The target is a PadR C-terminal domain-containing transcription regulator from Halomonas.

Target sequence: MFAKFFAWERWPEQARREELTAFREQLKERLTTYAAIEREWFSDPQALTPAQRAPWHTLRLGQRLTETWVEWVEEVMEED

Starting nanobody, numbered sequentially rather than by an antibody scheme: QVQLVESGGGLVQAGGSLRLSCAASGSSVKLNQMGWYRQAPGKQRDFLAVIYSVGATNYADSVKGRFTISRDNAKNTAYLQMNSLKVEDTAVYYCAARTLRSGGWAYWGQGTQVTVSS

Computed backbone of the complex, before any changes:
Amino acid sequence: MFAKFFAWERWPEQARREELTAFREQLKERLTTYAAIEREWFSDPQALTPAQRAPWHTLRLGQRLTETWVEWVEEVMEED
Amino acid sequence: QVQLVESGGGLVQAGGSLRLSCAASGSSVKLNQMGWYRQAPGKQRDFLAVIYSVGATNYADSVKGRFTISRDNAKNTAYLQMNSLKVEDTAVYYCAARTLRSGGWAYWGQGTQVTVSS
Repeated sequence: MFAKFFAWERWPEQARREELTAFREQLKERLTTYAAIEREWFSDPQALTPAQRAPWHTLRLGQRLTETWVEWVEEVMEED
Repeated sequence: QVQLVESGGGLVQAGGSLRLSCAASGSSVKLNQMGWYRQAPGKQRDFLAVIYSVGATNYADSVKGRFTISRDNAKNTAYLQMNSLKVEDTAVYYCAARTLRSGGWAYWGQGTQVTVSS
């Protein structure tokens, strides 16, 4: 995505919107997967064992980054 | 400080429907995820559904296809549409919410009773 974005002004507007829409949907599917992983392996995040803490923080980082990417995509799409 | 208030619970016959609401008040903090849990007497609190502020969702297998979570970000409100209710859905239903920075579900409602009669 970043490399394509540096040449963004050379793309037709409709193609840019289609690329961003596809990326947003991929990111949303990733969030759905992260929620399923958290539910299955970290069902009570307030009572994590010591062995679960680092993996759980890694999962939460992925959730935070992915949510931020969705928000970024939506901001770019609104700037037309 | 965020306060979560559930509403819409009550008594319903098996096969019926209810719609729960969870209004968040007193918050300028973005609630990145909102979710629903339930607890039947003598059982642990069970996950039902979660929705991200960006609209992605996940459901427990036991409620897929019958329950739908949604949210209105402008109102800081989450909803749980419950269809095809069964007697085993009888429980206290809790709303929960979290931010990007919280370590877990930072905010919980007081719960609303749902009773499904045969």

All structures and binding effects described here are computed predictions, not measurements.

## Mutant 1: L100Q

Problem: Is L100Q, in the binder's CDR3, predicted to harm or help the complex with the target?

Solution: It is predicted to help, and this mutant becomes the current lead. Leucine lies against target R64 and hydrogen-bonds through its backbone to target R60 and R64. Glutamine keeps the packing and the bond to R60, but loses the backbone bond to R64. These contacts don't explain the gain, though a polar amide may suit the charged surroundings better than leucine does.

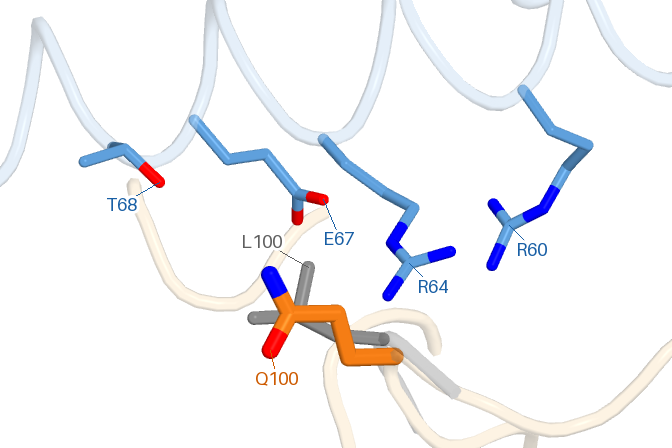
L100Q beside target R60, R64, E67 and T68, with the old side chain in gray, the new one in orange and target residues in blue. These views use one predicted model apiece and draw its polar contacts as dashes; the discussion ignores those that don't recur across predictions.

## Mutant 2: R98D

Problem: If the current lead acquires R98D in CDR3, which way is binding expected to move?

Solution: Sharply downward. Arginine forms a salt bridge with target E38 and rests against target R60 despite their like charges. With aspartate, no reliable pose emerges. Reversing the charge probably turns the attraction to E38 into repulsion.

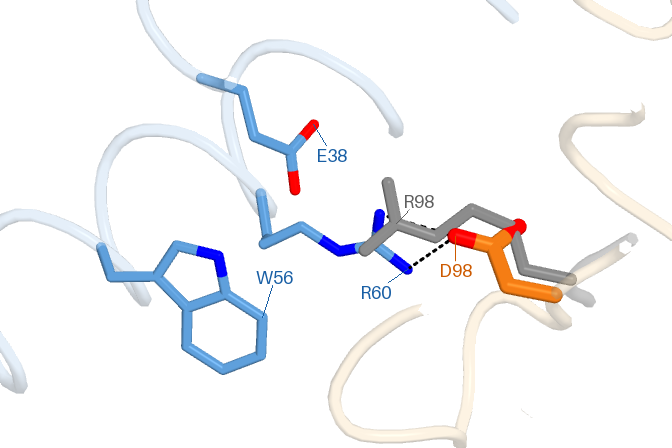
R98D with target E38, W56 and R60.

## Mutant 3: Q100R

Problem: Would the Q100R mutant be predicted to bind more weakly than the current lead, or more strongly?

Solution: Probably neither, so Q100 stays. Arginine preserves glutamine's backbone bond to target R60 and its packing on target R64. It adds a salt bridge to target E71 but also brings positive charge close to R64, and these effects may cancel.

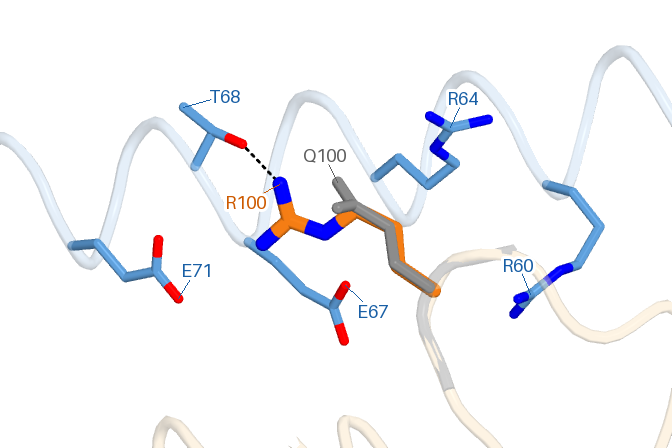
Q100R with target R60, R64, E67 and E71.

## Mutant 4: G103S

Problem: Does G103S, in CDR3, enhance predicted binding?

Solution: No, it is essentially unaltered, and the lead keeps glycine. Glycine only grazes target P45 and W56, whereas serine settles against W56. Such a small polar side chain apparently gains little from meeting the aromatic ring.

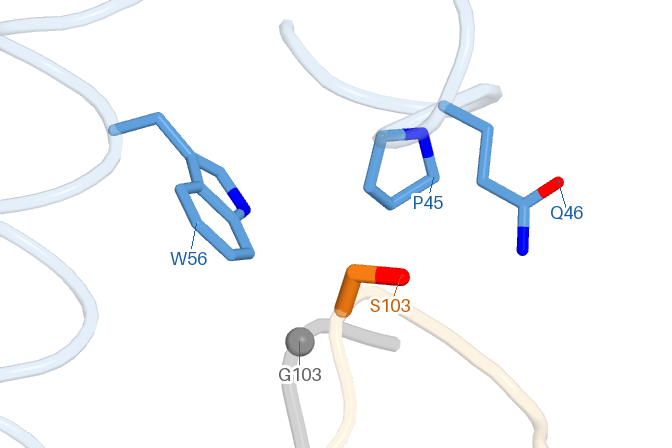
G103S with target P45, Q46 and W56.

## Mutant 5: S53R

Problem: Does S53R, in CDR2, impair modelled binding?

Solution: No, it is left intact, though the mutation is not adopted. Serine brushes target E67 and E71. Arginine could in principle pair with either, yet it only skims E67, so nearby opposite charges do not guarantee a salt bridge. Binder Y59 also loses a backbone hydrogen bond to target R39, at no evident net cost.

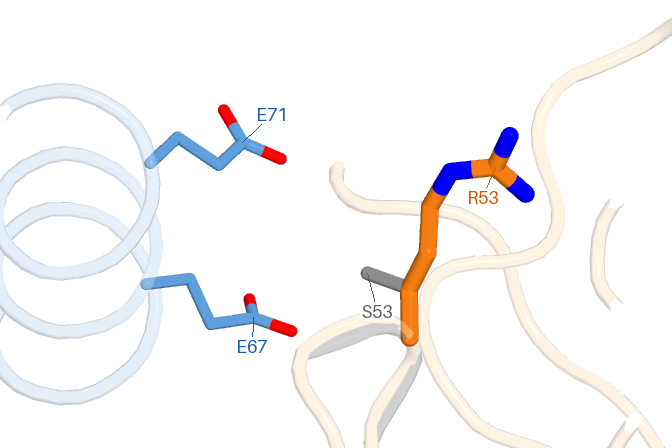
S53R with target E67 and E71.

## Mutant 6: V54E

Problem: In the model, is the CDR2 mutation V54E harmful or helpful?

Solution: Very harmful. Valine nestles against target V70 and E71, while its backbone hydrogen-bonds to target K28. The glutamate mutant cannot be placed on the target with confidence. It likely sacrifices a compact nonpolar contact and pushes negative charge toward an already acidic stretch of helix.

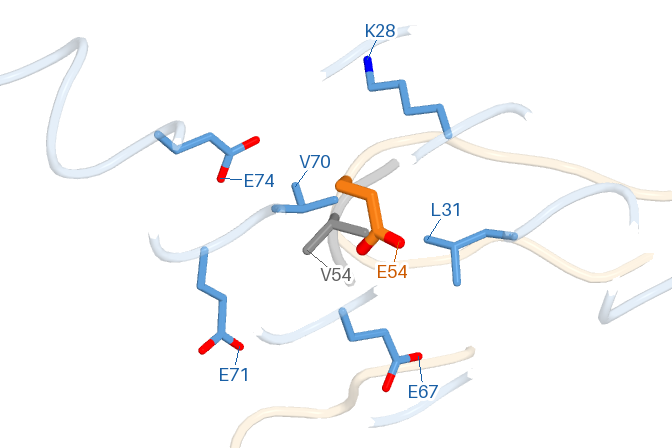
V54E with target K28, V70, E71 and E74.

## Mutant 7: G104Y

Problem: Suppose the current lead gains G104Y in CDR3. Where would predicted binding go?

Solution: Probably nowhere, and glycine is retained. Glycine hardly reaches target P45, while tyrosine lies against both P45 and Q46 in that target loop. Aromatic rings often pair well with proline, but this added contact brings no clear benefit.

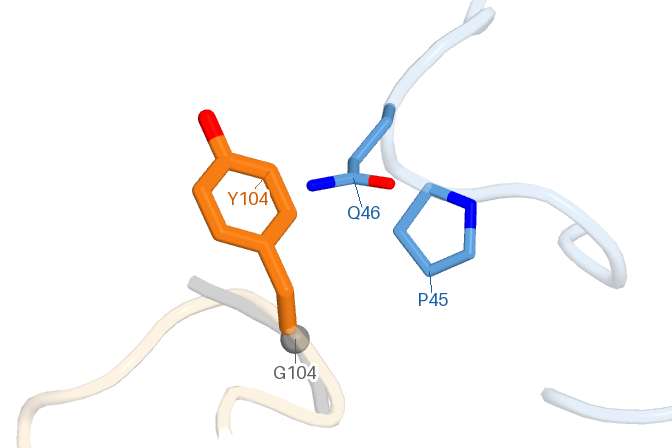
G104Y with target P45 and Q46.

## Mutant 8: V54P

Problem: Is the V54P mutant expected to bind more weakly or more strongly than the current lead?

Solution: Much more weakly. Valine's contacts with target K28, V70 and E71 give way to an uncertain pose. Proline is nonpolar too, but it restricts the backbone and lacks an amide hydrogen, so it may distort CDR2. Together with V54E, this suggests that both chemistry and shape matter here.

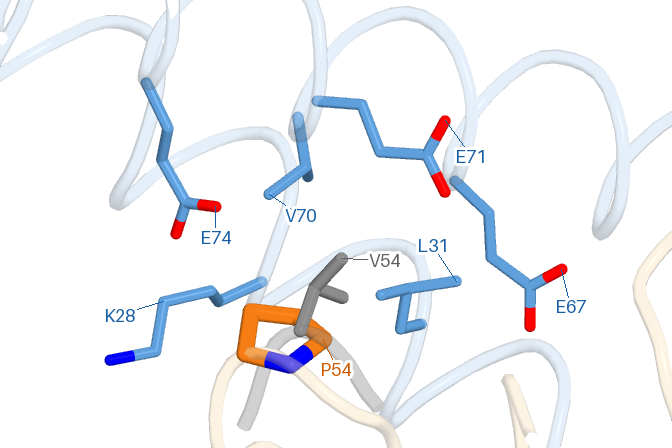
V54P with target K28, V70 and E71.

## Mutant 9: G103P

Problem: Does the G103P mutant enhance binding in the model?

Solution: Yes, and it becomes the current lead. Where glycine made only glancing contact, proline packs against target Q46 and W56. The gain comes despite the loss of binder R98's packing on target R60 and of backbone bonds from binder Y59 to target R39 and binder T99 to target R60. Serine also reached W56 without benefit, so proline's nonpolar ring or its stiffening of CDR3 may make the difference.

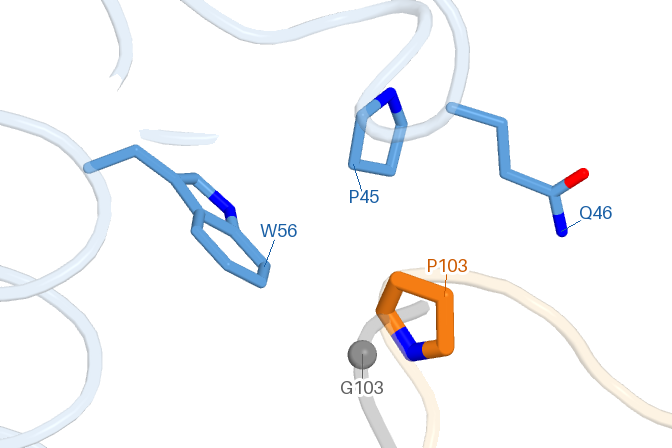
G103P with target P45, Q46 and W56.

## Mutant 10: P103H

Problem: Is P103H predicted to impair binding?

Solution: Yes, so proline stays. Its packing against target Q46 and W56 is replaced by histidine's faint contact with target P45, W56 and H57. Binder Y59 regains its bond to target R39 and binder R98 its packing on target R60, but binder N32 loses a hydrogen bond to target E67. The larger, more polar ring seems to fit less snugly.

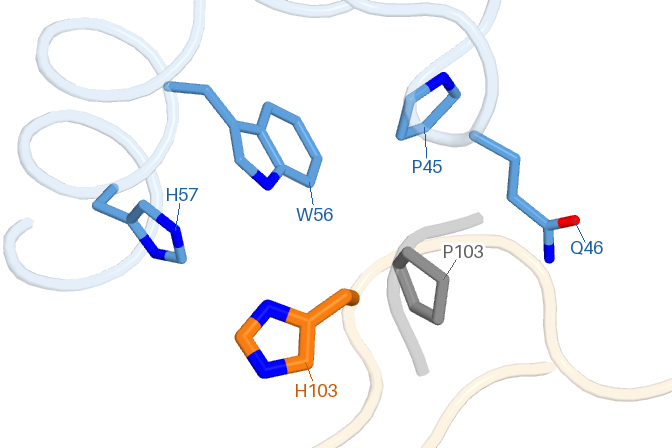
P103H with target P45, Q46, W56 and H57.

## Mutant 11: Y52F

Problem: Is Y52F, in CDR2, expected to harm or help the complex?

Solution: Neither; it is roughly neutral, and the lead keeps tyrosine. Both rings sit against target L31, A35 and E67. Phenylalanine gives up the hydrogen bonds to target Q63 and the backbone of L31, which suggests that the hydroxyl contributes little overall.

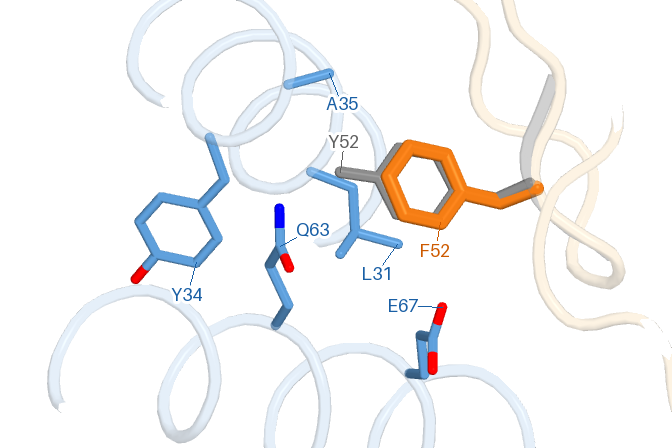
Y52F with target L31, A35, Q63 and E67.

## Mutant 12: Y52N

Problem: Were the current lead to acquire Y52N, which way would modelled binding move?

Solution: Steeply downward. Tyrosine spans target L31, A35 and E67, whereas asparagine leaves the complex without a convincing arrangement. It can form hydrogen bonds but is probably too small and polar to replace the ring that phenylalanine preserved.

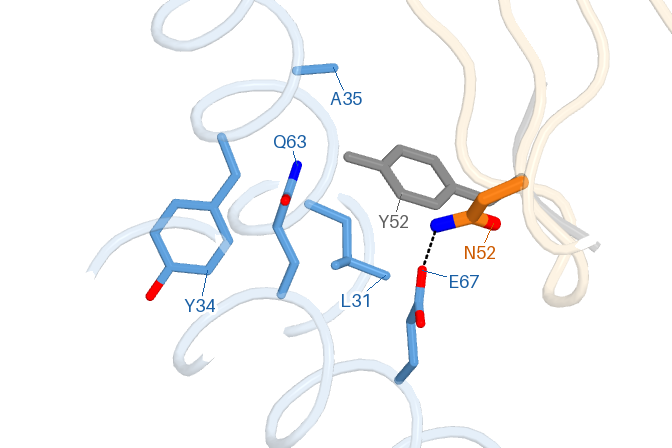
Y52N with target L31, A35, Q63 and E67.

## Mutant 13: Y52R

Problem: Would predicted binding be weaker or stronger with Y52R?

Solution: Far weaker. Arginine packs against target L31 and Q63, hydrogen-bonds to Q63 and forms a salt bridge with target E67. Binder N58 even gains a bond to the backbone of target T32. However, tyrosine's packing on target A35 and E67 is gone, as is its bond to L31. Across the substitutions at this position, the aromatic ring appears to outweigh polar contacts.

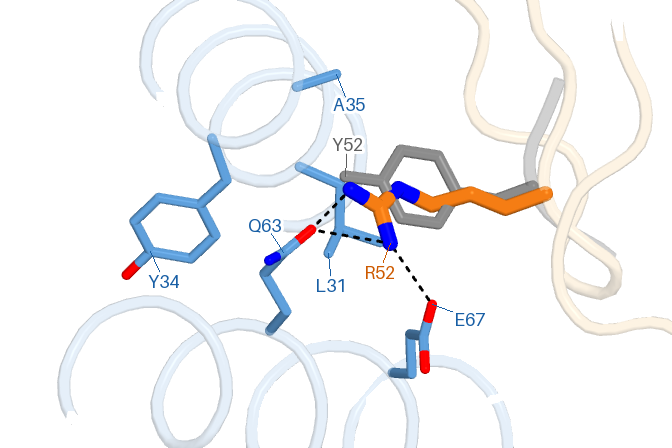
Y52R with target L31, A35, Q63 and E67.

## Mutant 14: Q100L

Problem: Does Q100L, which restores the starting residue, enhance predicted binding?

Solution: No, it reduces it, and Q100 remains. Both residues pack on target R64 and make a backbone bond to target R60, so the contacts offer no explanation. Since glutamine and arginine each fare better than leucine in their comparisons, a polar tip seems preferred.

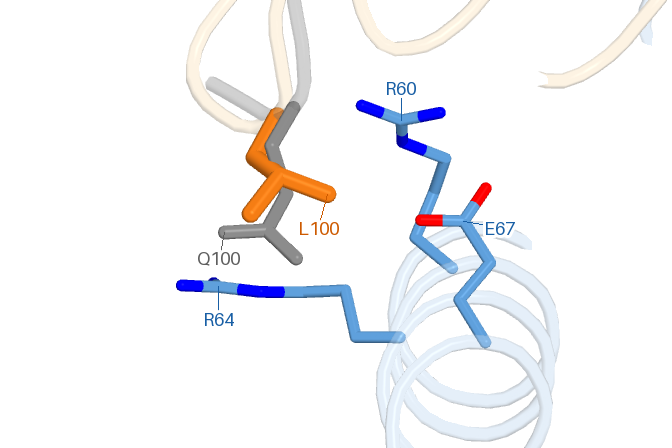
Q100L with target R60, R64 and E67.

## Mutant 15: P103D

Problem: Does P103D impair computed binding?

Solution: Yes, severely. Proline's packing on target Q46 and W56 dwindles to aspartate's light touch on target W56 and H57, and binder N58 loses its hydrogen bond to target R39. A strongly hydrated carboxylate is probably a poor partner for tryptophan, and any rigidity from proline is lost as well.

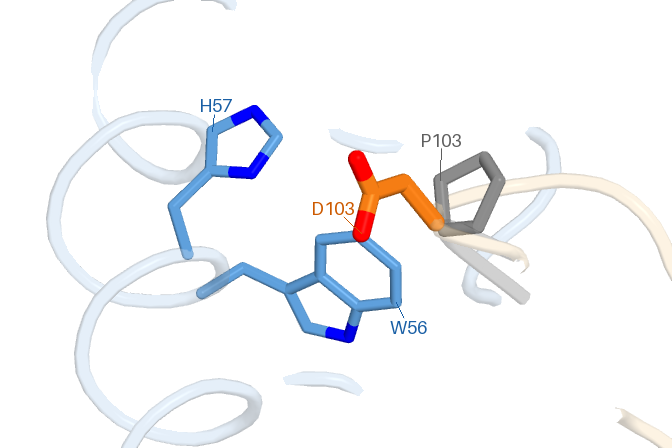
P103D with target W56 and H57, the old binder overlaid on the new pose.

## Mutant 16: S102I

Problem: Is S102I, in CDR3, harmful or helpful to the modelled complex?

Solution: Harmful, so serine is kept. Either residue makes only marginal contact with target R60, and binder P103 actually gains packing on target P45. The contacts don't account for the decline; perhaps a branched, greasy side chain is left exposed or strains the loop.

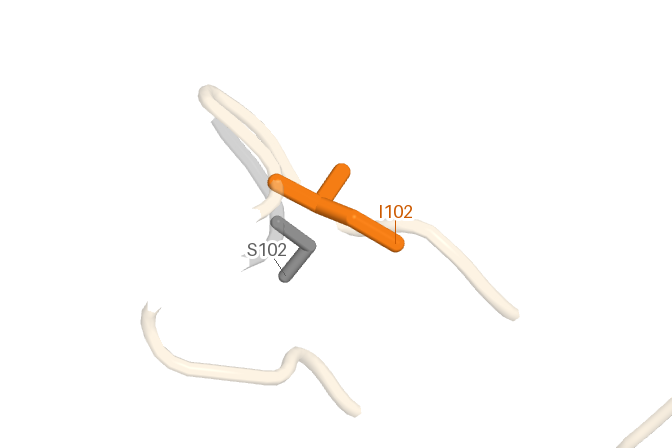
S102I, with no target residue near enough to be drawn.

## Mutant 17: A56G

Problem: If A56G enters the current lead's CDR2, which way is binding predicted to go?

Solution: Downward, and alanine stays. Its methyl group tucks against target K28 and L31, while glycine merely brushes target K28 and T32. Binder V54 picks up contact with target E67, but that does not compensate. Removing the methyl probably leaves a gap and loosens the loop.

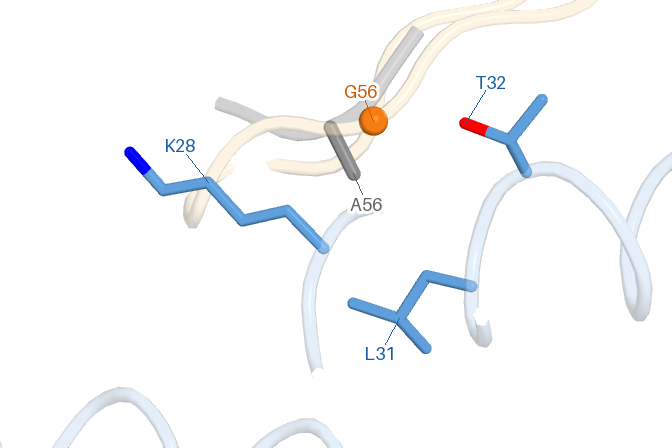
A56G with target K28, L31 and T32.

## Mutant 18: N58Y

Problem: Would the CDR2 mutant N58Y be expected to bind more weakly than the current lead, or more strongly?

Solution: More strongly, and it takes over as the current lead. Asparagine contacts target A35 and hydrogen-bonds to target R39. Tyrosine trades that bond for packing along target T32, A35, A36 and R39. Binder framework residue Y37 now hydrogen-bonds to R39, although binder R98 comes close to that like charge. The broad ring plausibly suits a helix face lined with small side chains.

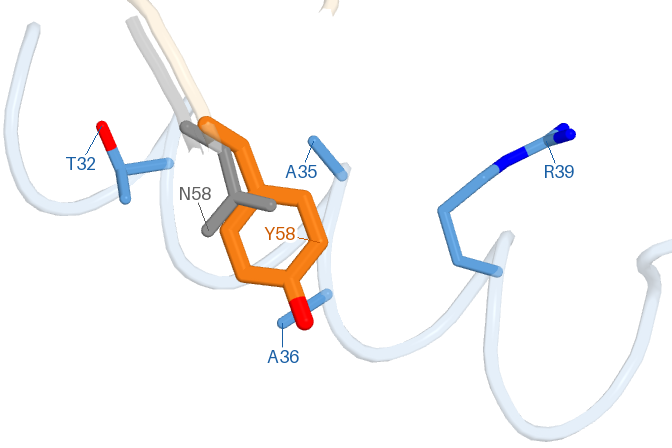
N58Y with target T32, A35, A36 and R39.

## Mutant 19: S53A

Problem: Does the S53A mutant enhance computed binding?

Solution: No, it is about the same, so serine is retained. Neither residue keeps a consistent contact with the target. With arginine also neutral here, this side chain seems to play little part in the interface.

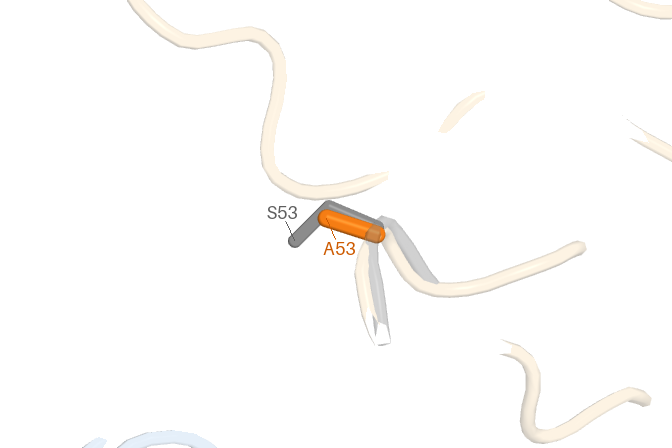
S53A, with no target residue close enough to appear.

## What the target wants

The best design overall is N58Y+L100Q+G103P. It is predicted to bind far better than the starting nanobody, and its interface is modelled with confidence.

Final sequence: QVQLVESGGGLVQAGGSLRLSCAASGSSVKLNQMGWYRQAPGKQRDFLAVIYSVGATYYADSVKGRFTISRDNAKNTAYLQMNSLKVEDTAVYYCAARTQRSPGWAYWGQGTQVTVSS

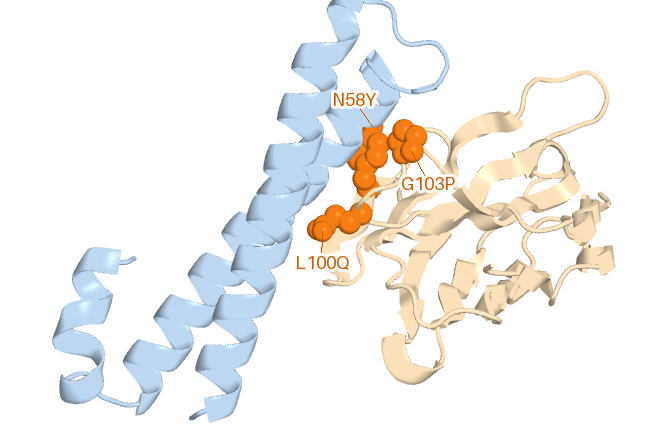
The final complex, with the target in pale blue, the binder in pale orange and side chains that differ from the start as orange spheres.

The predictions favor close packing of CDR2 against the target's helices. Binder position 52 needs an aromatic ring over target L31, A35 and E67, and position 58 benefits from tyrosine along target T32, A35, A36 and R39. Compact nonpolar side chains suit the spaces nearby, with binder V54 against target V70 and E71, and binder A56 against target K28 and L31.

In CDR3, they favor arginine at 98 to pair with target E38, a long polar residue at 100 beside target R64, and proline at 103 against target W56. In the final model, binder Q100 also hydrogen-bonds to R64. Further support comes from contacts whose binder residues are never mutated, including K30 with target E71, N32 with target E67, T57 with target T32, and Y37 and F47 with target R39.

The predictions weigh most heavily against acidic residues at binder positions 54, 98 and 103, proline at 54, and loss of the ring at 52. They also disfavor glycine at 56, leucine at 100, isoleucine at 102 and histidine at 103. Positions 53 and 104 tolerate the substitutions tried but gain nothing from them.